Biochemist: The target is a bacterial polysaccharide deacetylase, or possibly one domain of it: MNFTYGEYIKLIDLLKEKNYHFCSYLDCDRYNKSVIFRHDIDTSLDKALDIARLEHKNNISSTFFVLLSTDFYNIFSKKSNDIIKDIISLGHQIGLHFDEKSYPINNVKDLEYYIKKEISVLECAVGKKIQVVSMHRPSKWILENDVQFDGIINSYSKKYFSDFKYLSDSRMHWREDVIGIIKSELYNKLHILTHPFWYSEKEETMGEKLTKFIDRAKVERYYNLKDNIRDLNDVINEGDIV

The starting minibinder is: SSSDKVLSSEQNRLWLIALIQAEQEGNDKLVDALYELRKKSNSEDFDDNLEDILDEFSAEGEIDSWYQDLLASFLASQ

Backbone model:
């Protein structure tokens, strides 16, 4: 399976053809055949919104995990906040994507404390209850233990990694035959991670995707400066940037 | 592979934990070995095959002791 929107739609259609119900972490137990579609927004909210719109057009919903401690987007900026609210309005769930390395965590109580703090901030930003967390880079301790949080679903808990068949496009690569596994129907419960950043209209290399991301950020930074500095073009030539 | 192997849910989680950590370390050789293990193994030989792979990688200095400790803890719980 390549990383085009056309192949993404075929994946969705195959799951529907095999009678998998698209569920959240909250209602995944309602159906014998269920799929939890989840998306980690590691870099681009714009690419996440593209996937959210594609999924909505194809009558499915999924869970989008949002970072607070990232340099790539700020959930309190008008643009970022509007994108997240648009994703919600399309029927999707929002979860917290938590980076353990941002904090001095020495035990599970520290971990739960910082997760709850970040969830509180995210809830304030988007006006919705946030009930699920995923780990940006799970520690060995999180991986080897079945960690439970009070009132918060841990997407790395044993339920979602033992009882559900985990499938991931991590590192822009499907290491398992995701299409063959779905067609086999051997697994009634699927936990599928896709990264919105990988997908595009036409197949692109990682270098092309990263270059486009950098080029767009340069242009966006220029226009953000232009909104804040009168006569910016007197100091920096727009033609050199755009 | 010619067939999907049905591992126990505990074996499946063990494989996933090892795989996720290997990915985070950028250990591409171990990642490939774990996928090959999954294709070749059934529930009866998975534990022994995993031990053989982890022993080989440890002997070459390509992993730390966490992976073998993880397997040992799993085996003790069976």
């Amino acid at each position: 399976m390549n990383f085009t929107y056309g192949e993404y739609i075929k994946l969705i259609d195959l799951l529907k053809e095999k009678n998998y119900h698209f569920c959240s972490y909250l209602d995944c137990d309602r159906y014998n055949k269920s799929v939890i579609f989840r998306h980690d927004i590691d870099t681009s909210l714009d690419k996440a919104l593209d996937i959210a719109r594609l999924e909505h057009k194809n009558n499915i919903s999924s869970t989008f995990f949002v970072l607070l401690s990232t340099d790539f987007y700020n959930i309190f900026s008008k643009k970022s906040n509007d994108i997240i609210k648009d994703i919600i309005s399309l029927g999707h769930q929002i979860g917290l994507h938590f980076d353990e390395k941002s904090y001095p965590i020495n035990n599970v109580k520290d971990l739960e404390y910082y997760i709850k703090k970040e969830i509180s901030v995210l809830e304030c930003a988007v006006g919705k209850k946030i009930q699920v967390v995923s780990m940006h880079r799970p520690s060995k301790w999180i991986l080897e233990n079945d960690v439970q949080f009070d009132g918060i679903i841990n997407s790395y808990s044993k339920k979602y990694f033992s009882d559900f068949k985990y499938l991931s496009d991590s590192r822009m690569h499907w290491r398992e035959d995701v299409i063959g596994i779905i067609k086999s129907e051997l697994y009634n419960k699927l936990h599928i991670l896709t990264h919105p950043f990988w997908y595009s209209e036409k197949e692109e290399t990682m270098g092309e995707k990263l270059t486009k991301f950098i080029d767009r950020a340069k242009v966006e930074r220029y226009y953000n400066l232009k909104d804040n500095i009168r006569d910016l073009n007197d100091v920096i030539n727009e033609g050199d940037i755009v | 592979s010619s067939s999907d192997k049905v591992l126990s849910s505990e074996q499946n989680r063990l494989w996933l934990i090892a795989l996720i950590q290997a990915e985070q370390e950028g250990n591409d050789k171990l990642v490939d070995a774990l996928y090959e293990l999954r294709k070749k193994s059934n529930s009866e030989d998975f534990d022994d095959n995993l031990e053989d792979i982890l022993d080989e990688f440890s002997a070459e200095g390509e992993i730390d002791s966490w992976y073998q400790d993880l397997l040992a803890s799993f085996l003790a719980s069976q």

Structural biologist: Every structure and binding effect we discuss is computed, and none is measured.

Biochemist: The first trial changes S to V at position 3 and Y to D at position 67. What does that do to binding?

Structural biologist: It greatly impairs predicted binding. Neither position holds steady contact with the target, before or after, yet the binder shifts, losing the salt bridge from its D64 to target K140 and the hydrogen bond from its W66 to target E144. Y67 may support its own helix, but the contacts don't settle the cause.

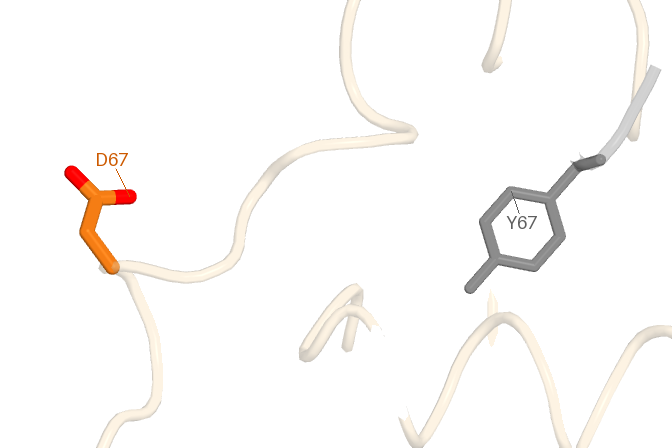
Y to D at position 67, old binder overlaid on the new pose, with old side chains gray, new ones orange and target residues blue, though none is close enough to draw here. Dashes in these pictures mark polar contacts in a single prediction; a bond that most other predictions lack is treated as absent in the text.

Biochemist: Next, E to D at position 23 with Y to D at position 67. Beneficial, detrimental or neutral?

Structural biologist: Strongly detrimental in the prediction, with no reliable placement of the binder. Its E23 lies against target R171, and aspartate has less reach, but D67 could equally be responsible.

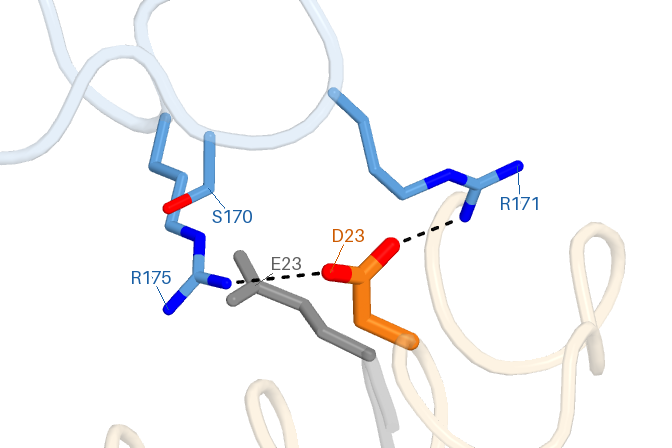
E to D at position 23, with target S170, R171 and R175.

Biochemist: How do E to A at position 25 and Y to Q at position 35 affect affinity?

Structural biologist: Predicted affinity decreases. Binder E25 only grazes target K140, and alanine loses that touch. On the second helix, Y35 rests against target R175, whereas glutamine hydrogen-bonds to target H173 instead. Binder D64 also loses its salt bridge. Perhaps the new bond cannot replace a broad surface against arginine.

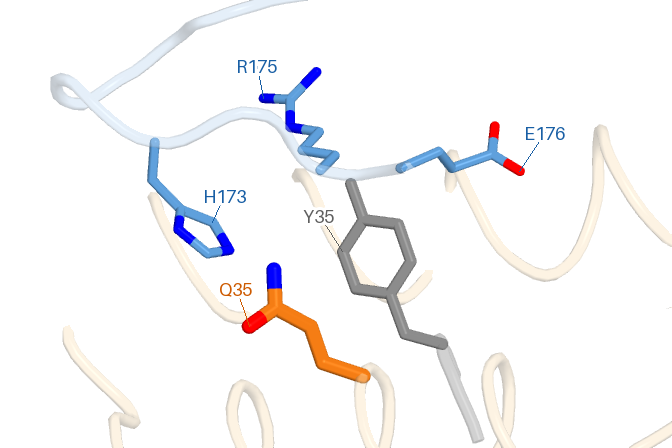
Y to Q at position 35, with target H173, R175 and E176.

Biochemist: I'm tempted to drop the variant with R to W at position 13 and W to R at position 66. Would I miss a better binder?

Structural biologist: No, drop it; predicted binding declines sharply, leaving no trustworthy pose. In the working design, first-helix R13 hydrogen-bonds to the backbone of target L143 and touches target K158, F161 and S162. Fourth-helix W66 covers target K140 and E144. Both anchors change together, so neither can be singled out.

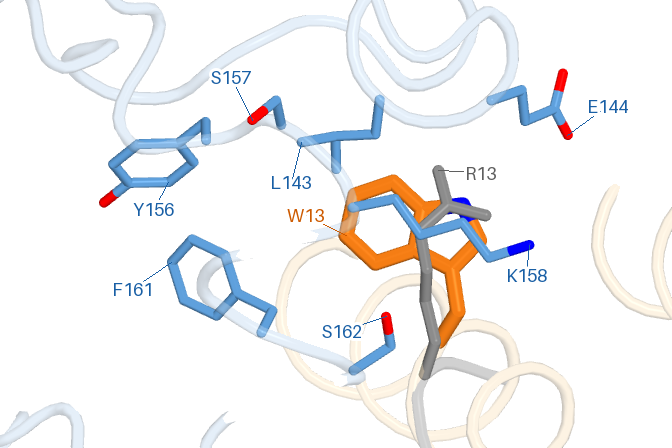
R to W at position 13, with target residues including L143, K158, F161 and S162.

Biochemist: True or false: with D to N at position 4 and L to V at position 16, it binds less tightly than the working design.

Structural biologist: False; it is predicted to bind more tightly, and this becomes the working design. Position 4, in a loop, has no lasting target contact either way. Binder L16 touches target Y166, while valine touches both Y166 and F161. The compact, branched side chain may fit those rings better, though the edits aren't separated.

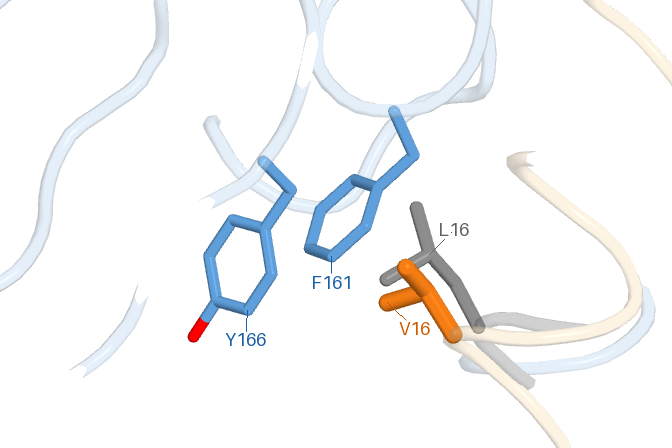
L to V at position 16, with target F161 and Y166.

Biochemist: What happens with E to D at position 10, I to M at position 17 and Q to R at position 24?

Structural biologist: They impair predicted binding. All sit on the first helix. D10 keeps the salt bridge to target K158, and M17 adds target E144 to its contact with L143. R24 retains glutamine's contacts with target R137 and P138 but brings positive charge near target K101, which may repel it. Binder R38 also loses its salt bridge to target E176.

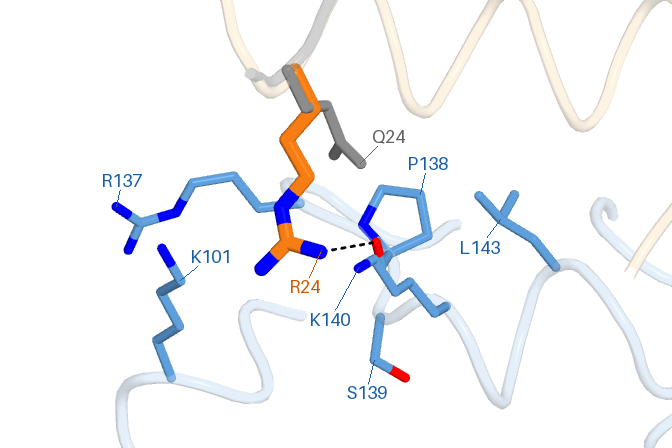
Q to R at position 24, with target residues including K101, R137 and P138.

Biochemist: Give me a label for R to H at position 13, E to A at position 23 and D to Q at position 28.

Structural biologist: Highly detrimental, as modelled, and the binder's placement is uncertain. Binder E23 touches target R171 and D28 forms a salt bridge with it, so neutralizing both plausibly costs attraction. Histidine may also miss the backbone bond that R13 makes.

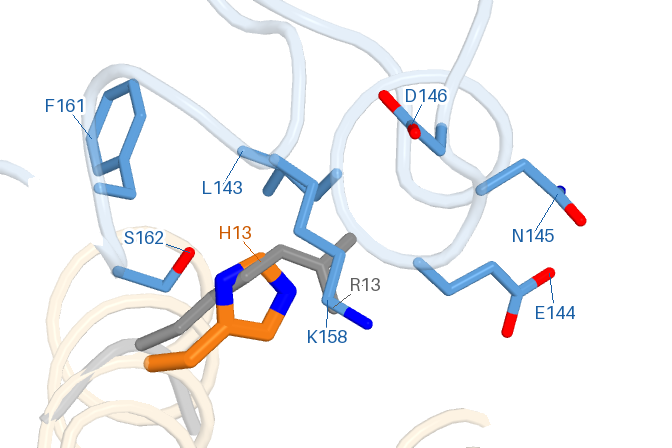
R to H at position 13, overlaid on the earlier pose, with target residues including L143, K158, F161 and S162.

Biochemist: How does affinity respond to E to N at position 23, Y to F at position 35 and D to F at position 64?

Structural biologist: Computed affinity falls steeply, and no dependable pose emerges. The binder gives up acids facing target R171 and K140, while position 35 keeps its ring and loses only a hydroxyl. I suspect the lost charges, without proof.

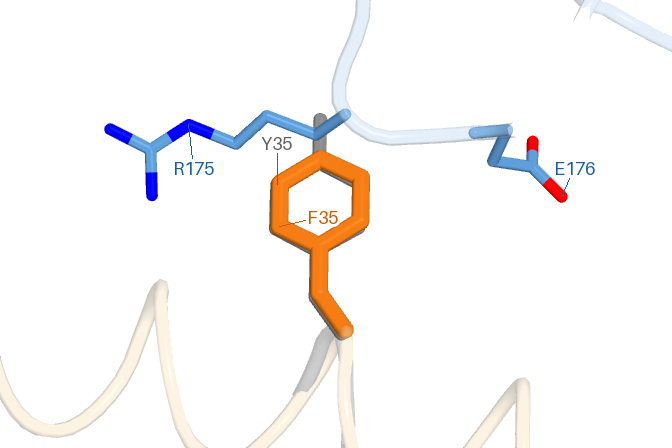
Y to F at position 35, overlaid on the earlier pose, with target R175 and E176.

Biochemist: Would I miss a better binder by skipping R to W at position 13, W to R at position 66 and L to T at position 70?

Structural biologist: No, it is expected to bind far more weakly. The binder shifts, and W13 lies against target E144, K158, F161 and S162. But R66 and T70 abandon the contacts their predecessors make around target E144, and binder D64 loses K140. That suggests this patch needs bulky, largely nonpolar cover.

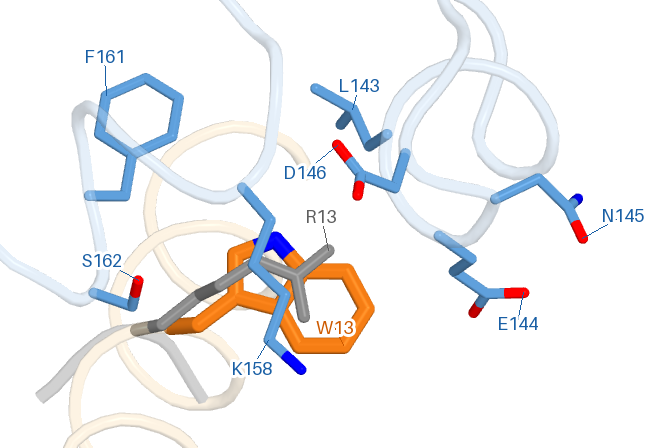
R to W at position 13, with target residues including E144, K158, F161 and S162.

Biochemist: Take K to F at position 5, W to R at position 66 and L to I at position 75. True or false: binding is weaker.

Structural biologist: True, much weaker by prediction, with no convincing pose. Binder positions 5 and 75 have no steady target contacts to lose, so suspicion falls on replacing W66. Arginine might pair with target E144, but it would also face the positive K140.

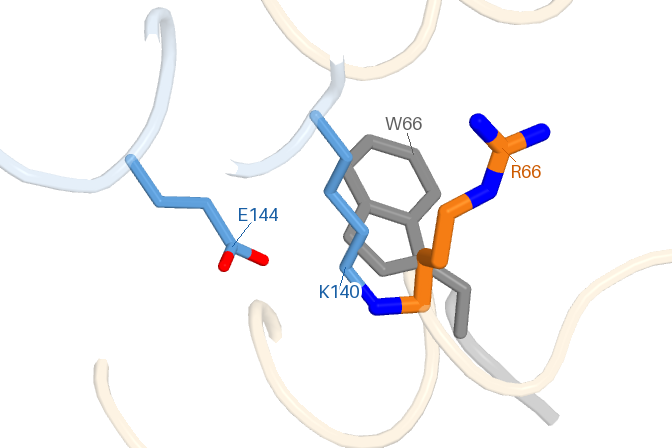
W to R at position 66, with target K140 and E144.

Biochemist: Explain the effect of R to W at position 13, V to T at position 16 and Y to F at position 35.

Structural biologist: They enhance predicted binding, and all carry forward into the working design. W13 gives up arginine's bond to target L143 but spreads across E144, K158, F161 and S162, with a backbone hydrogen bond to F161. T16, shaped like valine, keeps target F161 and Y166, and F35 touches target E176 as well as R175. Binder N12 gains hydrogen bonds to the target backbone at F161, S162 and F164. No edit earns sole credit, but W13 is evidently acceptable here, with W66 intact.

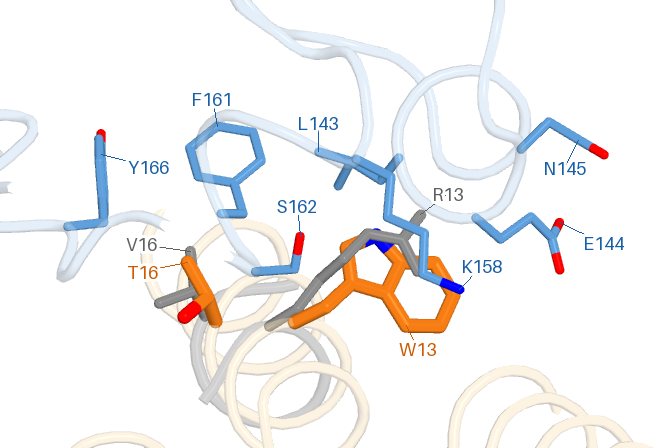
R to W at position 13 and V to T at position 16, with target residues including E144, K158, F161, S162 and Y166.

Biochemist: Which label fits Q to S at position 24, D to W at position 32 and W to D at position 66?

Structural biologist: Severely detrimental, according to the prediction. Serine still touches target R137 but loses glutamine's hydrogen bond to the P138 backbone, presumably for lack of reach. W32 forfeits a salt bridge to target R175, and D66 lets go of target K140 and E144. Any of these losses could matter.

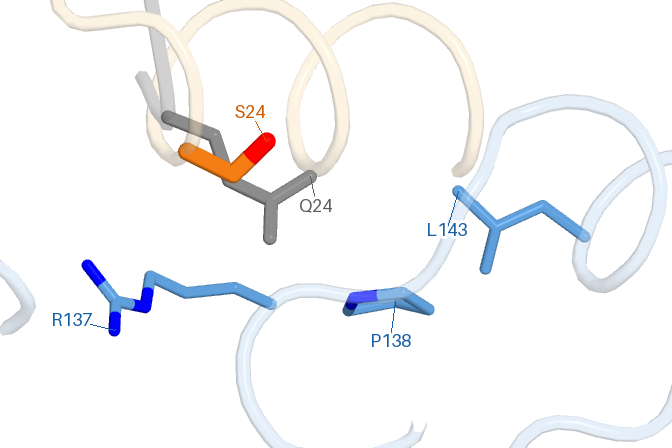
Q to S at position 24, with target R137, P138 and L143.

Biochemist: What about affinity with Q to Y at position 21 and E to V at position 23?

Structural biologist: Modelled affinity drops a long way, and the binder moves. Y21 loses glutamine's contact with target K140. In the working design, E23 forms salt bridges with target R171 and R175; valine cannot, and binder D28 loses its bridges to them too. The acids may work as a cluster.

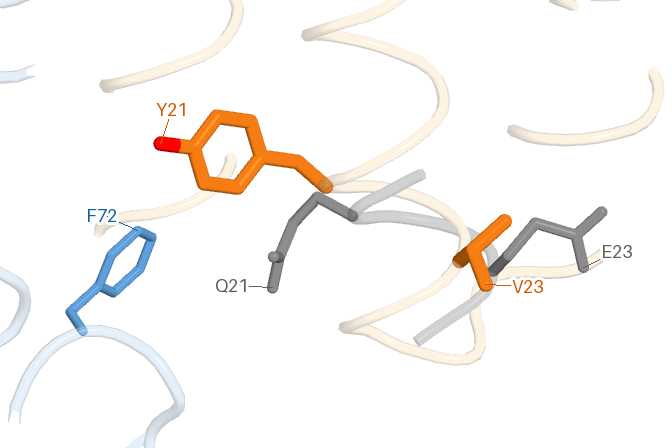
Q to Y at position 21 and E to V at position 23, old binder overlaid on the new pose, with target F72.

Biochemist: Suppose I drop N to G at position 12 with F to L at position 35. Am I missing a better binder?

Structural biologist: No, predicted binding is about the same, so the working design stays. Glycine loses asparagine's hydrogen bonds to the target backbone, while leucine keeps target R175 but not E176. Binder D28 and D32 lose their bridges to R175. New contacts may compensate, including binder W15 against target E176 and a salt bridge from binder E25 to target K140.

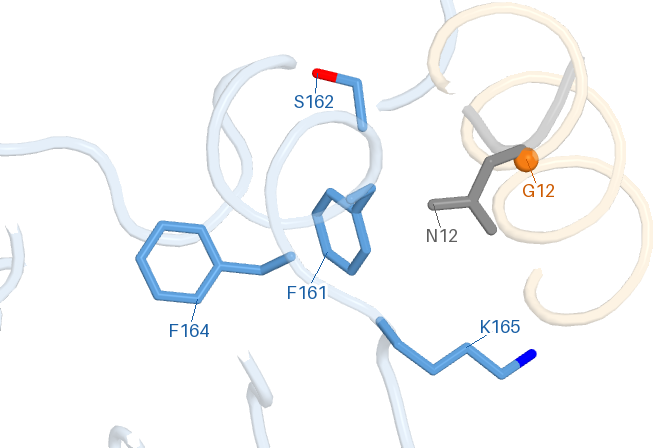
N to G at position 12, with target F161, S162, F164 and K165.

Biochemist: True or false: W to R at position 13, T to N at position 16 and F to Y at position 35 loosen binding.

Structural biologist: True, and the predicted loss is large. Positions 13 and 35 return to their starting residues. N16 still meets target F161 and Y166, even adding a hydrogen bond to the F161 backbone, but binder positions 13, 17 and 66 all lose packing against target E144. Asparagine may suit those rings less well than valine or threonine, though the reversions cloud that inference.

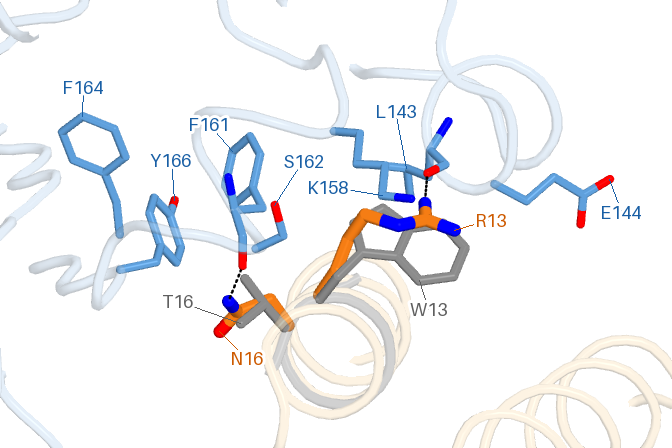
W to R at position 13 and T to N at position 16, with target residues including E144, F161 and Y166.

Biochemist: What do E to N at position 10 and E to A at position 23 do?

Structural biologist: They badly impair computed binding. N10 loses the salt bridge to target K158, A23 loses those to target R171 and R175, and the binder shifts. These acids probably help position the first helix.

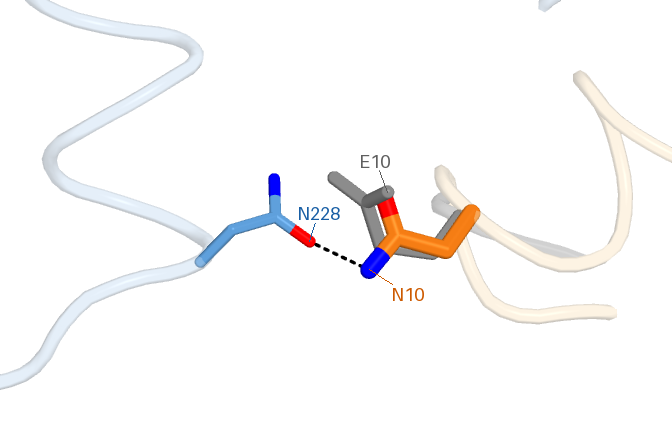
E to N at position 10, old binder overlaid on the new pose, with target N228.

Biochemist: How would you label I to W at position 20, D to R at position 28 and V to A at position 31?

Structural biologist: Very detrimental in the model, which finds no credible pose. Binder I20 nestles among target L143, F161 and Y166, where tryptophan may be too large. R28 would put positive charge beside target R171 and R175, and A31 shortens a side chain that touches R175.

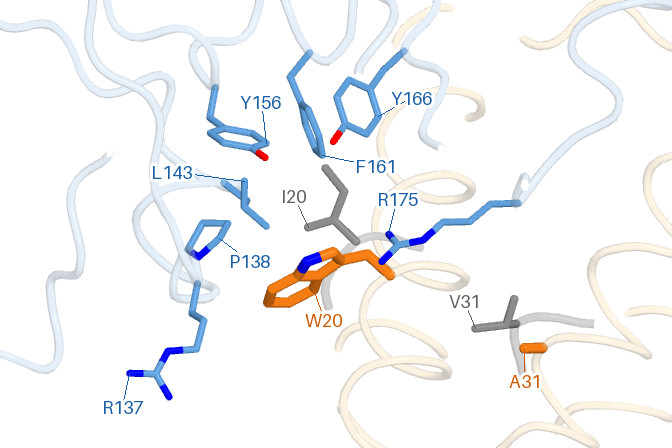
I to W at position 20 and V to A at position 31, with target residues including L143, F161, Y166 and R175.

Biochemist: Which design is best overall?

Structural biologist: The one carrying N4, W13, T16 and F35, which has a confidently modelled interface and is predicted to bind far better than the start: SSSNKVLSSEQNWLWTIALIQAEQEGNDKLVDALFELRKKSNSEDFDDNLEDILDEFSAEGEIDSWYQDLLASFLASQ

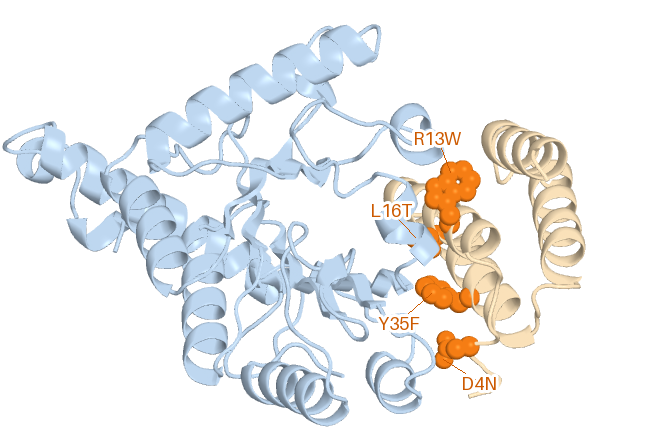
The final complex, target pale blue and binder pale orange, with side chains that differ from the start as orange spheres.

Biochemist: So what does this target want from a binder?

Structural biologist: The predictions favor a first helix fitted against target L143, F161 and Y166, with tryptophan at binder position 13, a small branched residue at 16 and isoleucines at 17 and 20. They favor glutamine at 24, reaching the target's P138 backbone, and tryptophan at 66, covering target K140 and E144. Around these belong acids: binder E10 for target K158, E23 and D28 for R171 and R175, D32 for R175, and D64 for K140. Position 35 suits phenylalanine, while leucine there and glycine at 12 appear tolerated together.

Because edits come in groups, individual assignments remain inferences. Still, the predictions argue against replacing E23, putting a charged residue at 66 or aspartate at 67, crowding position 20, and adding positive charge beside the target's lysines and arginines.